# Mutations in an antibody Fv designed against ATP synthase subunit epsilon

The target is F0F1 ATP synthase subunit epsilon from an Alphaproteobacteria bacterium.

Target sequence: MTKLQFELVSPEGSVLSAQVDSVRVPSSEGEFGALARHSPLMAIIATARDADSPVILEVSNDGTISQYQIEGGFVDVTPLSVSVLATQITKL

Starting Fv, with heavy (HC) and light (LC) chains each numbered sequentially: VH: EVQLQQSGPELVKPGASVKMSCKASGYILAIKPMHWVKQKPGQGLEWIGYIYAFFDTIKYNEKFKGKATLTSDKSSSTAYMELSSLASEDSAVYYCARAMFGFIMDYWGQGTLVTVSA VL: NIMMTQSPSSLAVSAGEKVTMSCKSSQSLFDSKNNKNLLAWYQQKPGQSPKLLIYWASTRQSGVPDRFTGSGSGTDFTLTISSVQAEDLAVYYCHQNYSGHTFGGGTKLEIK

A model of the two together, with the target as the first chain:
Amino acid sequence: MTKLQFELVSPEGSVLSAQVDSVRVPSSEGEFGALARHSPLMAIIATARDADSPVILEVSNDGTISQYQIEGGFVDVTPLSVSVLATQITKL
Amino acid sequence: EVQLQQSGPELVKPGASVKMSCKASGYILAIKPMHWVKQKPGQGLEWIGYIYAFFDTIKYNEKFKGKATLTSDKSSSTAYMELSSLASEDSAVYYCARAMFGFIMDYWGQGTLVTVSA
Amino acid sequence: NIMMTQSPSSLAVSAGEKVTMSCKSSQSLFDSKNNKNLLAWYQQKPGQSPKLLIYWASTRQSGVPDRFTGSGSGTDFTLTISSVQAEDLAVYYCHQNYSGHTFGGGTKLEIK
């Protein structure tokens, strides 16, 4: 199975730079998107409506799912890479 | 297609300043770092710094602090570098280069020649 | 500061020959957090801007021919061109981004 290069970047630097199986990124259109091995895409990551509805990025690798709460983000998708930029990132 | 179009050559006097541009197309300038690199005639490459507009982050090589000032304009998709107090050692070609992941320079502009003539 | 030393400074070969050039860093470029050697190779043809060939020591950039191979780890890295072609006339630079950014002095490749 082809791995995808995933970059998770904050103002302080790289939070994660790894080959992963897939990434699930919520978009500003109010919908979750599965963003892995897809056509090129650039999108604004959804903004949380309130404290009870956080924006969650999911990273799947080798059967393990990692979750990150993110704020103020942007996603850039290429055929072999996904970059997520966010102003605040908290690993859950 | 990603392209970086740099401004034309500059012939300047010692002590002057010059501001050069790097217009990005084919991607959103703010979401990737923009590096600047110096190459004196017949010599190697020297990193000046980068600007990462999405985060309002600018990093400089210590050698170029006070010499180079990096800015960008998101609305015009253009990065700028200003060189101050020019001297003969500042005569060089200056490249802008886009970063891909890992701060690796995947696309380069064509270079701006700066000639400082006494 | 990380020093980057390339050798040889120049070489000339006939088309079709194998070429190997060396890049050594003053300290390890291995990033254990991301399991990567933070070393890249750039090609600069006469009168042109640099072009990325290899990143993370051994990963070819899209569009780079198979004859270009990067290898090595830690402090010792090699760029190999398995069968040199006329268009490979260039200066080749290694580059580290483990701590700041430093380019090697370059290896000039000429084709006889």
């Amino acid at each position: 199975m082809t791995k995808l290069q995933f970059e998770l970047v904050s103002p302080e630097g790289s939070v994660l730079s790894a080959q992963v199986d897939s990434v699930r990124v919520p978009s500003s259109e109010g919908e979750f998107g599965a963003l892995a091995r897809h056509s090129p895409l650039m999108a604004i990551i959804a903004t949380a409506r309130d404290a009870d509805s956080p924006v969650i990025l999911e990273v799947s690798n080798d059967g393990t799912i990692s979750q990150y709460q993110i704020e103020g983000g942007f996603v850039d998708v290429t055929p072999l890479s996904v970059s997520v930029l966010a102003t605040q990132i908290t690993k859950l | 297609e990603v392209q970086l179009q740099q401004s034309g050559p500059e012939l300047v006097k010692p002590g002057a300043s010059v501001k050069m541009s790097c217009k990005a197309s084919g991607y959103i300038l703010a979401i990737k770092p923009m590096h600047w690199v110096k190459q004196k005639p017949g010599q190697g490459l020297e990193w000046i710094g980068y600007i990462y507009a999405f985060f309002d982050t600018i990093k400089y090589n210590e050698k170029f602090k006070g010499k180079a000032t990096l800015t960008s304009d998101k609305s015009s998709s253009t990065a700028y570098m200003e060189l101050s107090s020019l001297a003969s050692e500042d005569s060089a070609v200056y490249y802008c280069a886009r970063a891909m992941f890992g701060f690796i320079m995947d696309y380069w502009g064509q270079g701006t020649l700066v000639t400082v003539s006494a | 500061n990380i020093m980057m030393t390339q050798s040889p400074s120049s070489l000339a070969v006939s088309a079709g020959e194998k070429v190997t050039m060396s890049c050594k860093s003053s300290q390890s470029l291995f990033d254990s957090k991301n399991n990567k050697n933070l070393l890249a190779w750039y090609q600069q043809k006469p009168g042109q801007s640099p072009k990325l060939l290899i990143y993370w020591a051994s990963t070819r950039q899209s569009g780079v021919p198979d004859r270009f191979t990067g290898s090595g780890s830690g402090t010792d890295f090699t760029l190999t061109i398995s069968s040199v072609q006329a268009e490979d006339l260039a200066v080749y630079y290694c580059h580290q981004n483990y701590s700041g950014h430093t380019f090697g002095g370059g290896t000039k490749l000429e084709i006889k």

All structures and binding outcomes described here are computational predictions, not measurements.

## Round 1: LC N34T

LC N34T is predicted to be damaging. In CDR-L1, the asparagine rests against target S17 and hydrogen-bonds to its backbone. Shorter, branched threonine may not reach that backbone, although the variant cannot be placed reliably enough to tell. The starting design remains the current lead.

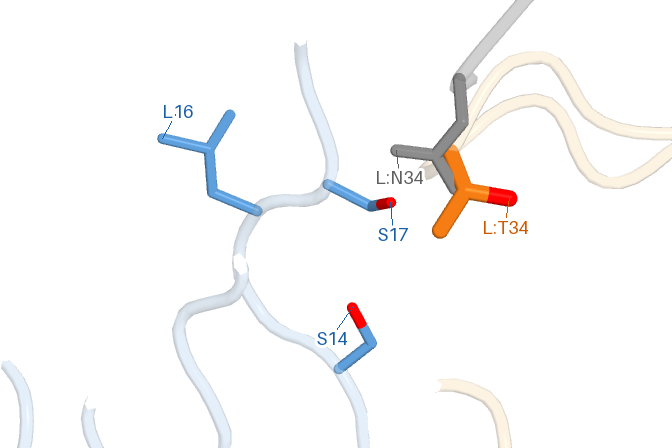
LC N34T beside target S14, L16 and S17, with the old side chain gray, the new one orange and target residues blue. Throughout, dashed lines are the polar contacts of just the one model drawn; a bond that most other predictions lack is treated as absent in the text.

## Round 2: LC W56R

The prediction for LC W56R is strongly damaging, and the mutation is dropped. The CDR-L2 tryptophan lies against target Q5, whereas the arginine variant has no dependable binding geometry. A flexible, charged side chain is probably a poor substitute for the broad ring.

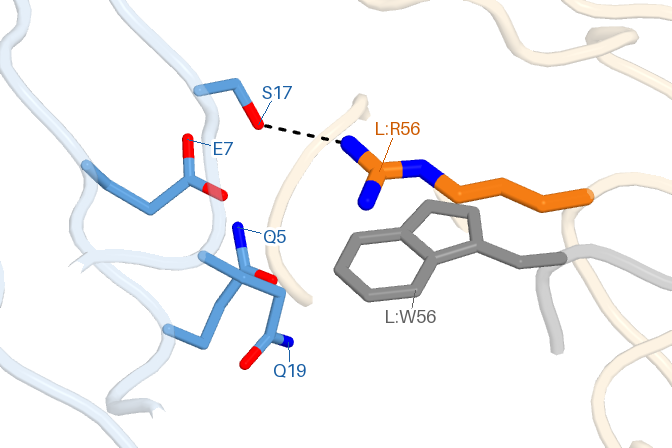
LC W56R with target Q5, E7, S17 and Q19.

## Round 3: HC F101L, HC F103M and LC N34D

Together, HC F101L, HC F103M and LC N34D are predicted to be advantageous. In CDR-H3, HC F101 touches target Q5, E7 and S81, and the smaller leucine keeps only E7. Neither residue at HC 103 engages the target steadily. LC D34 preserves the asparagine's contacts with target S17, whose backbone gains a hydrogen bond from LC K36. That bond may help, but no single mutation can be credited. All three enter the current lead.

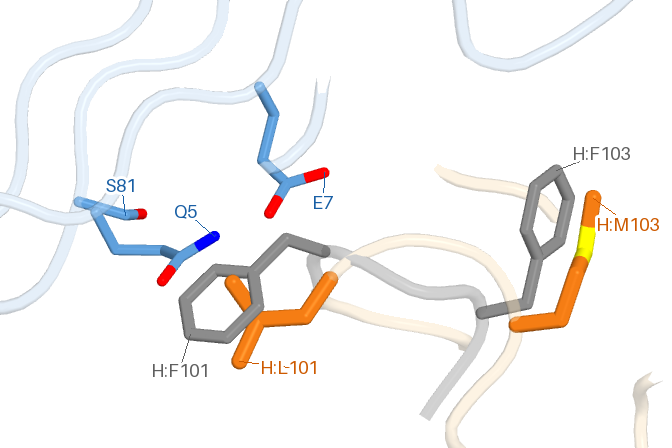
HC F101L and F103M with target Q5, E7 and S81.

## Round 4: HC I28T, F54Y and T57V

Combining HC I28T, F54Y and T57V is predicted to be severely damaging, so none is kept. In the current lead, HC I28 in CDR-H1 meets target M42. In CDR-H2, HC F54 covers target F74 and L85, while HC T57 grazes target P11. The variant's placement is uncertain, but new hydroxyls at HC 28 and 54 may suit their nonpolar partners poorly.

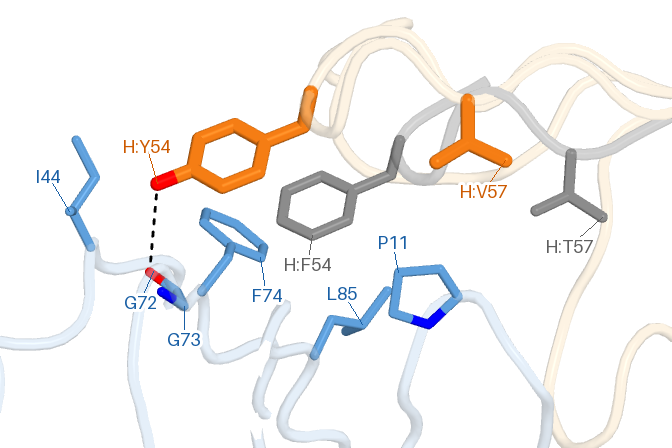
HC F54Y and T57V with target P11, I44, G72, G73, F74 and L85.

## Round 5: HC F54T and LC W56L

HC F54T with LC W56L is predicted to be highly damaging and is discarded. The pair removes two aromatic side chains, one from target F74 and L85 and the other from target Q5, and no credible complex emerges. The smaller replacements plausibly leave gaps, though their effects cannot be separated.

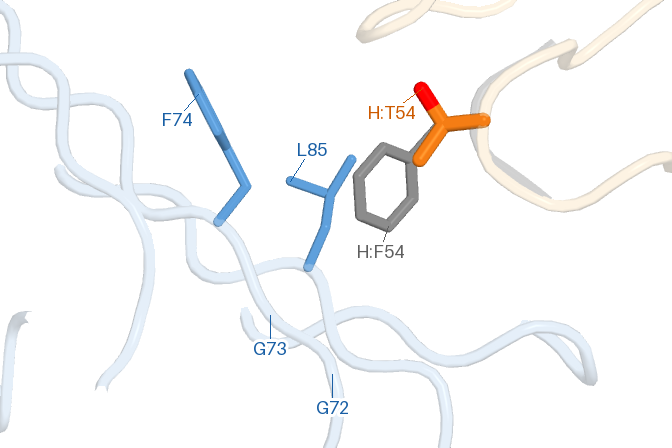
HC F54T, superimposed on the earlier design's pose, with target G72, G73, F74 and L85.

## Round 6: HC Y52K

On its own, HC Y52K is predicted to be severely damaging. This CDR-H2 tyrosine sits against target V9 and L85, two hydrophobic strand residues. With lysine, the Fv finds no reliable position, probably because a charge replaces a ring on a nonpolar surface. The tyrosine stays.

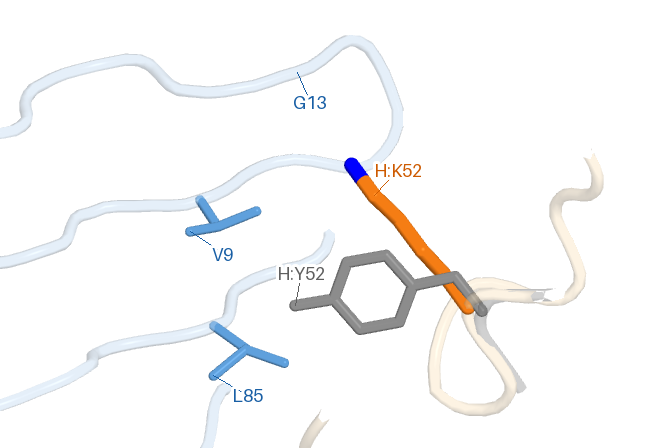
HC Y52K with target V9, G13 and L85.

## Round 7: HC M100F

HC M100F is predicted to be advantageous and joins the current lead. The CDR-H3 methionine makes no lasting target contact, whereas phenylalanine lies across target Q5, E7 and S81. The rigid ring likely fits this strand surface better than a flexible chain does.

Other contacts shift as well. HC K32 gains a salt bridge to target E7 and a hydrogen bond to target S83, and HC L101 moves its packing from target E7 to Q5. LC K36 loses its bond to target S17, and LC W56 leaves target Q5.

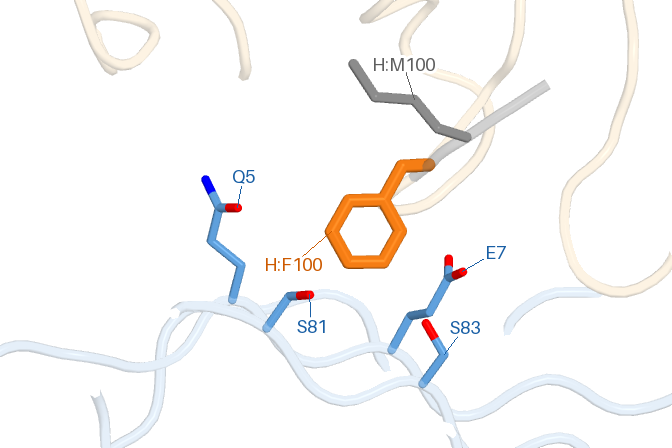
HC M100F with target Q5, E7, S81 and S83.

## Round 8: HC I31Y and F54Y

A strongly damaging effect is predicted for HC I31Y with F54Y, and the current lead stands. HC I31 in CDR-H1 contacts target F74, D76 and L85, sharing both hydrophobic partners with HC F54. Two larger, more polar tyrosines may crowd this patch, although the modelled complex is too uncertain to confirm it.

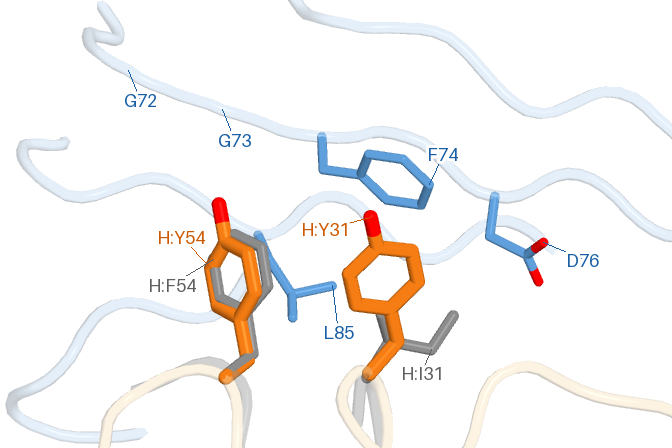
HC I31Y and F54Y, superimposed on the earlier design's pose, with target G72, G73, F74, D76 and L85.

## Round 9: HC I28S, I31T and G102N

The set HC I28S, I31T and G102N is predicted to be highly damaging and is not retained. Between them, the isoleucines cover target M42, F74, D76 and L85, while the backbone of HC G102 in CDR-H3 hydrogen-bonds to target E7 and S17. No trustworthy arrangement results. Lost hydrophobic packing in CDR-H1 is a plausible cause, though it is not isolated.

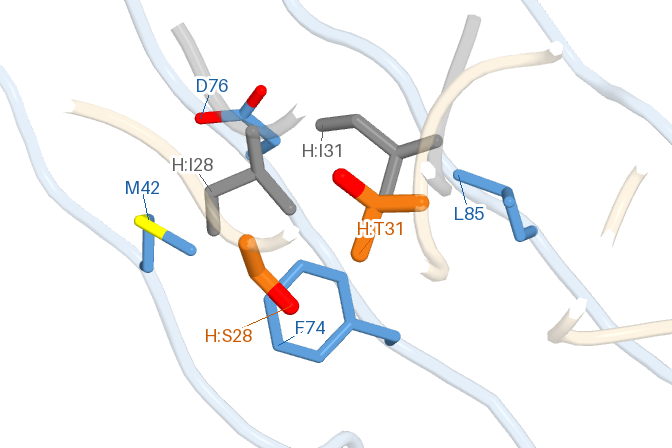
HC I31T and I28S with target M42, F74, D76 and L85.

## Round 10: HC F55R and LC D34E

Pairing HC F55R with LC D34E is predicted to be damaging. HC F55 in CDR-H2 spans target V9, S10, P11 and L85, and LC D34 contacts target L16 and S17. The variant docks differently: HC R55 touches target A51 and forms a salt bridge with target D52, while LC E34 forms one with target R49. These charge pairs apparently do not make up for the original contacts, and neither mutation is kept.

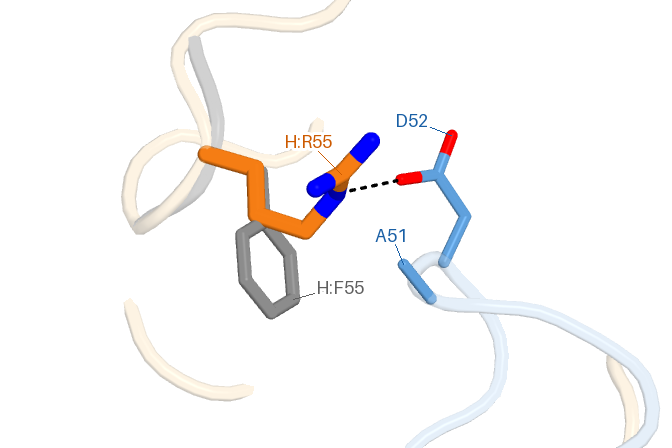
HC F55R with target A51 and D52, the previous binder being superimposed on the new pose.

## Round 11: HC F100M, HC L101T and LC D34N

HC F100M, HC L101T and LC D34N are jointly predicted to be severely damaging. Methionine gives up the ring's contacts with target Q5, E7 and S81. Threonine merely touches target E7, where leucine bonds to it through the backbone and also meets target Q5 and F6. LC N34 only brushes target S17.

HC K32 also loses target E7 and S83, and HC G102 loses its bond to target S17. The return of LC W56 to target Q5 seems too little to offset this thinner network. The current lead is unchanged.

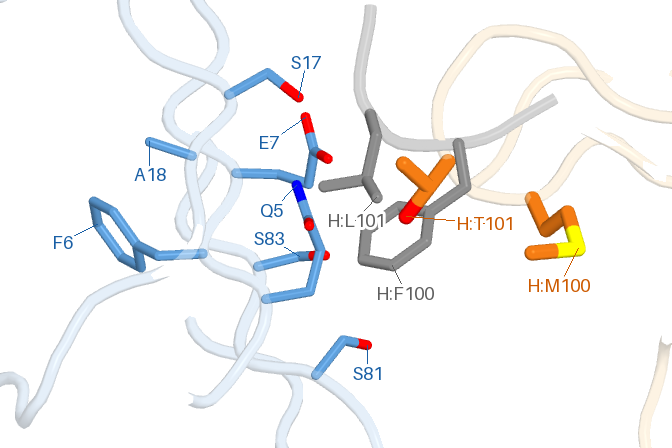
HC L101T and F100M with target Q5, F6, E7, S17, A18, S81 and S83.

## Round 12: HC L101F and LC D34N

HC L101F plus LC D34N is predicted to be strongly damaging and is set aside. Phenylalanine touches target Q5, F6 and E7 but lacks leucine's backbone hydrogen bond to E7. LC N34 still bonds to target S17, without aspartate's packing against L16 and S17. Target E7 also loses HC K32 and F100, and target S17 loses HC G102. The bulkier ring may displace CDR-H3, though the LC mutation could contribute.

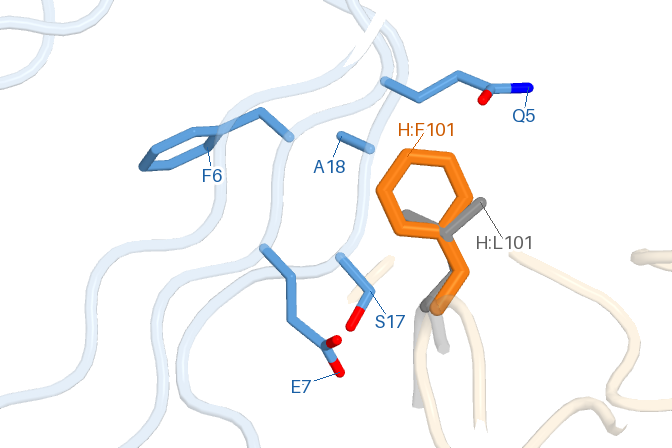
HC L101F with target Q5, F6, E7, S17 and A18.

## Round 13: HC G102N and LC D34H

The combination of HC G102N and LC D34H is predicted to be advantageous and is carried forward. HC N102 keeps both backbone hydrogen bonds, to target E7 and S17, and adds packing against target S14. LC H34 trades the bond to target S17 for bonds to the backbone and side chain of target S14, while lying against S14, L16 and S17.

Broader coverage of this strand appears to outweigh losing the HC K32 salt bridge to target E7 and the LC W56 contact with target Q19. Asparagine's acceptance at HC 102 also hints that the CDR-H1 mutations drive the round 9 result.

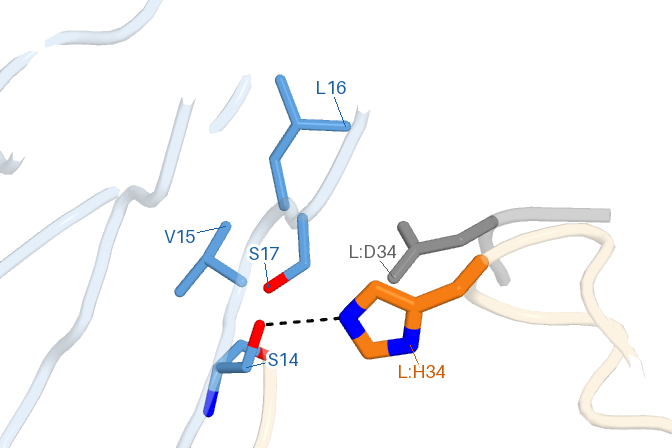
LC D34H with target S14, V15, L16 and S17.

## Round 14: HC F55L and LC Y55F

Predictions rate HC F55L with LC Y55F as highly damaging, and both are dropped. Leucine offers less surface to target V9, S10, P11 and L85, while phenylalanine lacks the hydroxyl with which framework residue LC Y55 can hydrogen-bond to target Q5. Either loss could matter, and the variant has no convincing docked position to distinguish them.

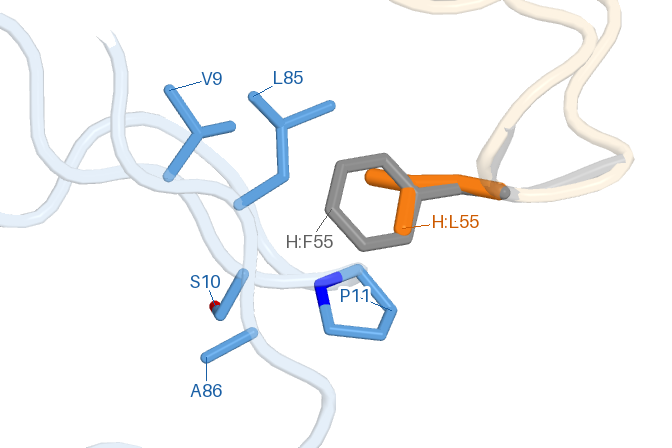
HC F55L, superimposed on the earlier design's pose, with target V9, S10, P11, L85 and A86.

## Round 15: HC I28E, HC N102K and LC Y55L

HC I28E, HC N102K and LC Y55L are predicted to be severely damaging as a group and are not adopted. Glutamate puts a charge where isoleucine meets target M42 and F74, lysine replaces the asparagine beside target S14, and leucine cannot supply tyrosine's hydrogen bond to target Q5. With the binding mode unresolved, each is a possible cause.

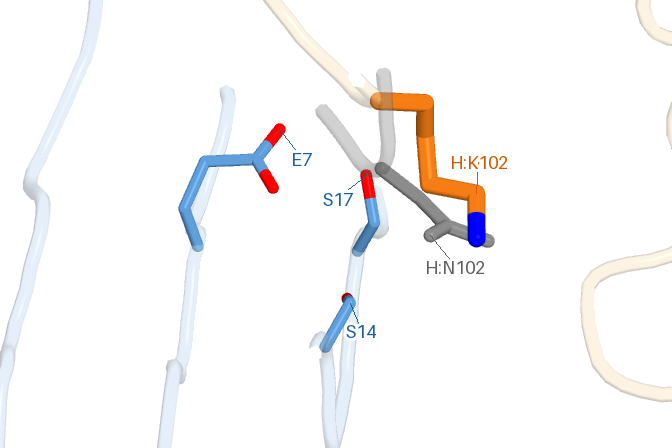
HC N102K with target E7, S14 and S17.

## The final design

The best design comes from round 13 and carries HC M100F, F101L, G102N and F103M with LC N34H. It is predicted to be far better than the start, with moderate confidence in its interface.

Final sequence: VH: EVQLQQSGPELVKPGASVKMSCKASGYILAIKPMHWVKQKPGQGLEWIGYIYAFFDTIKYNEKFKGKATLTSDKSSSTAYMELSSLASEDSAVYYCARAFLNMIMDYWGQGTLVTVSA VL: NIMMTQSPSSLAVSAGEKVTMSCKSSQSLFDSKHNKNLLAWYQQKPGQSPKLLIYWASTRQSGVPDRFTGSGSGTDFTLTISSVQAEDLAVYYCHQNYSGHTFGGGTKLEIK

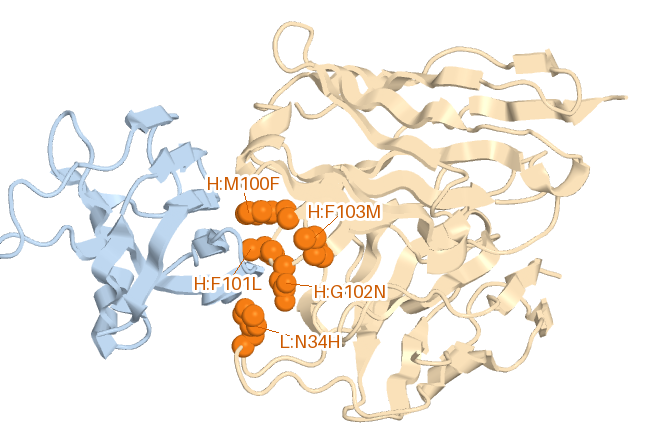
The final complex, with the target pale blue, the binder pale orange and side chains that differ from the start as orange spheres.

## What this target wants from a binder

The predictions favor nonpolar cover for target V9, P11, M42, F74 and L85, supplied by isoleucines at HC 28 and 31 and aromatic rings at HC 52, 54 and 55. Around target Q5, E7 and S81, they favor phenylalanine at HC 100, followed by leucine and asparagine, whose backbones bond to E7. Along target S14 to A18, they favor a hydrogen-bonding histidine at LC 34 and tryptophan at LC 56, with LC Y55 retained for its bond to target Q5.

They disfavor charged replacements for HC Y52 or LC W56, and threonine at LC 34. On the weaker evidence of combined mutations, they also argue against shrinking or adding polarity to the residues over the hydrophobic patch, and against disturbing the backbone hydrogen bonds of CDR-H3.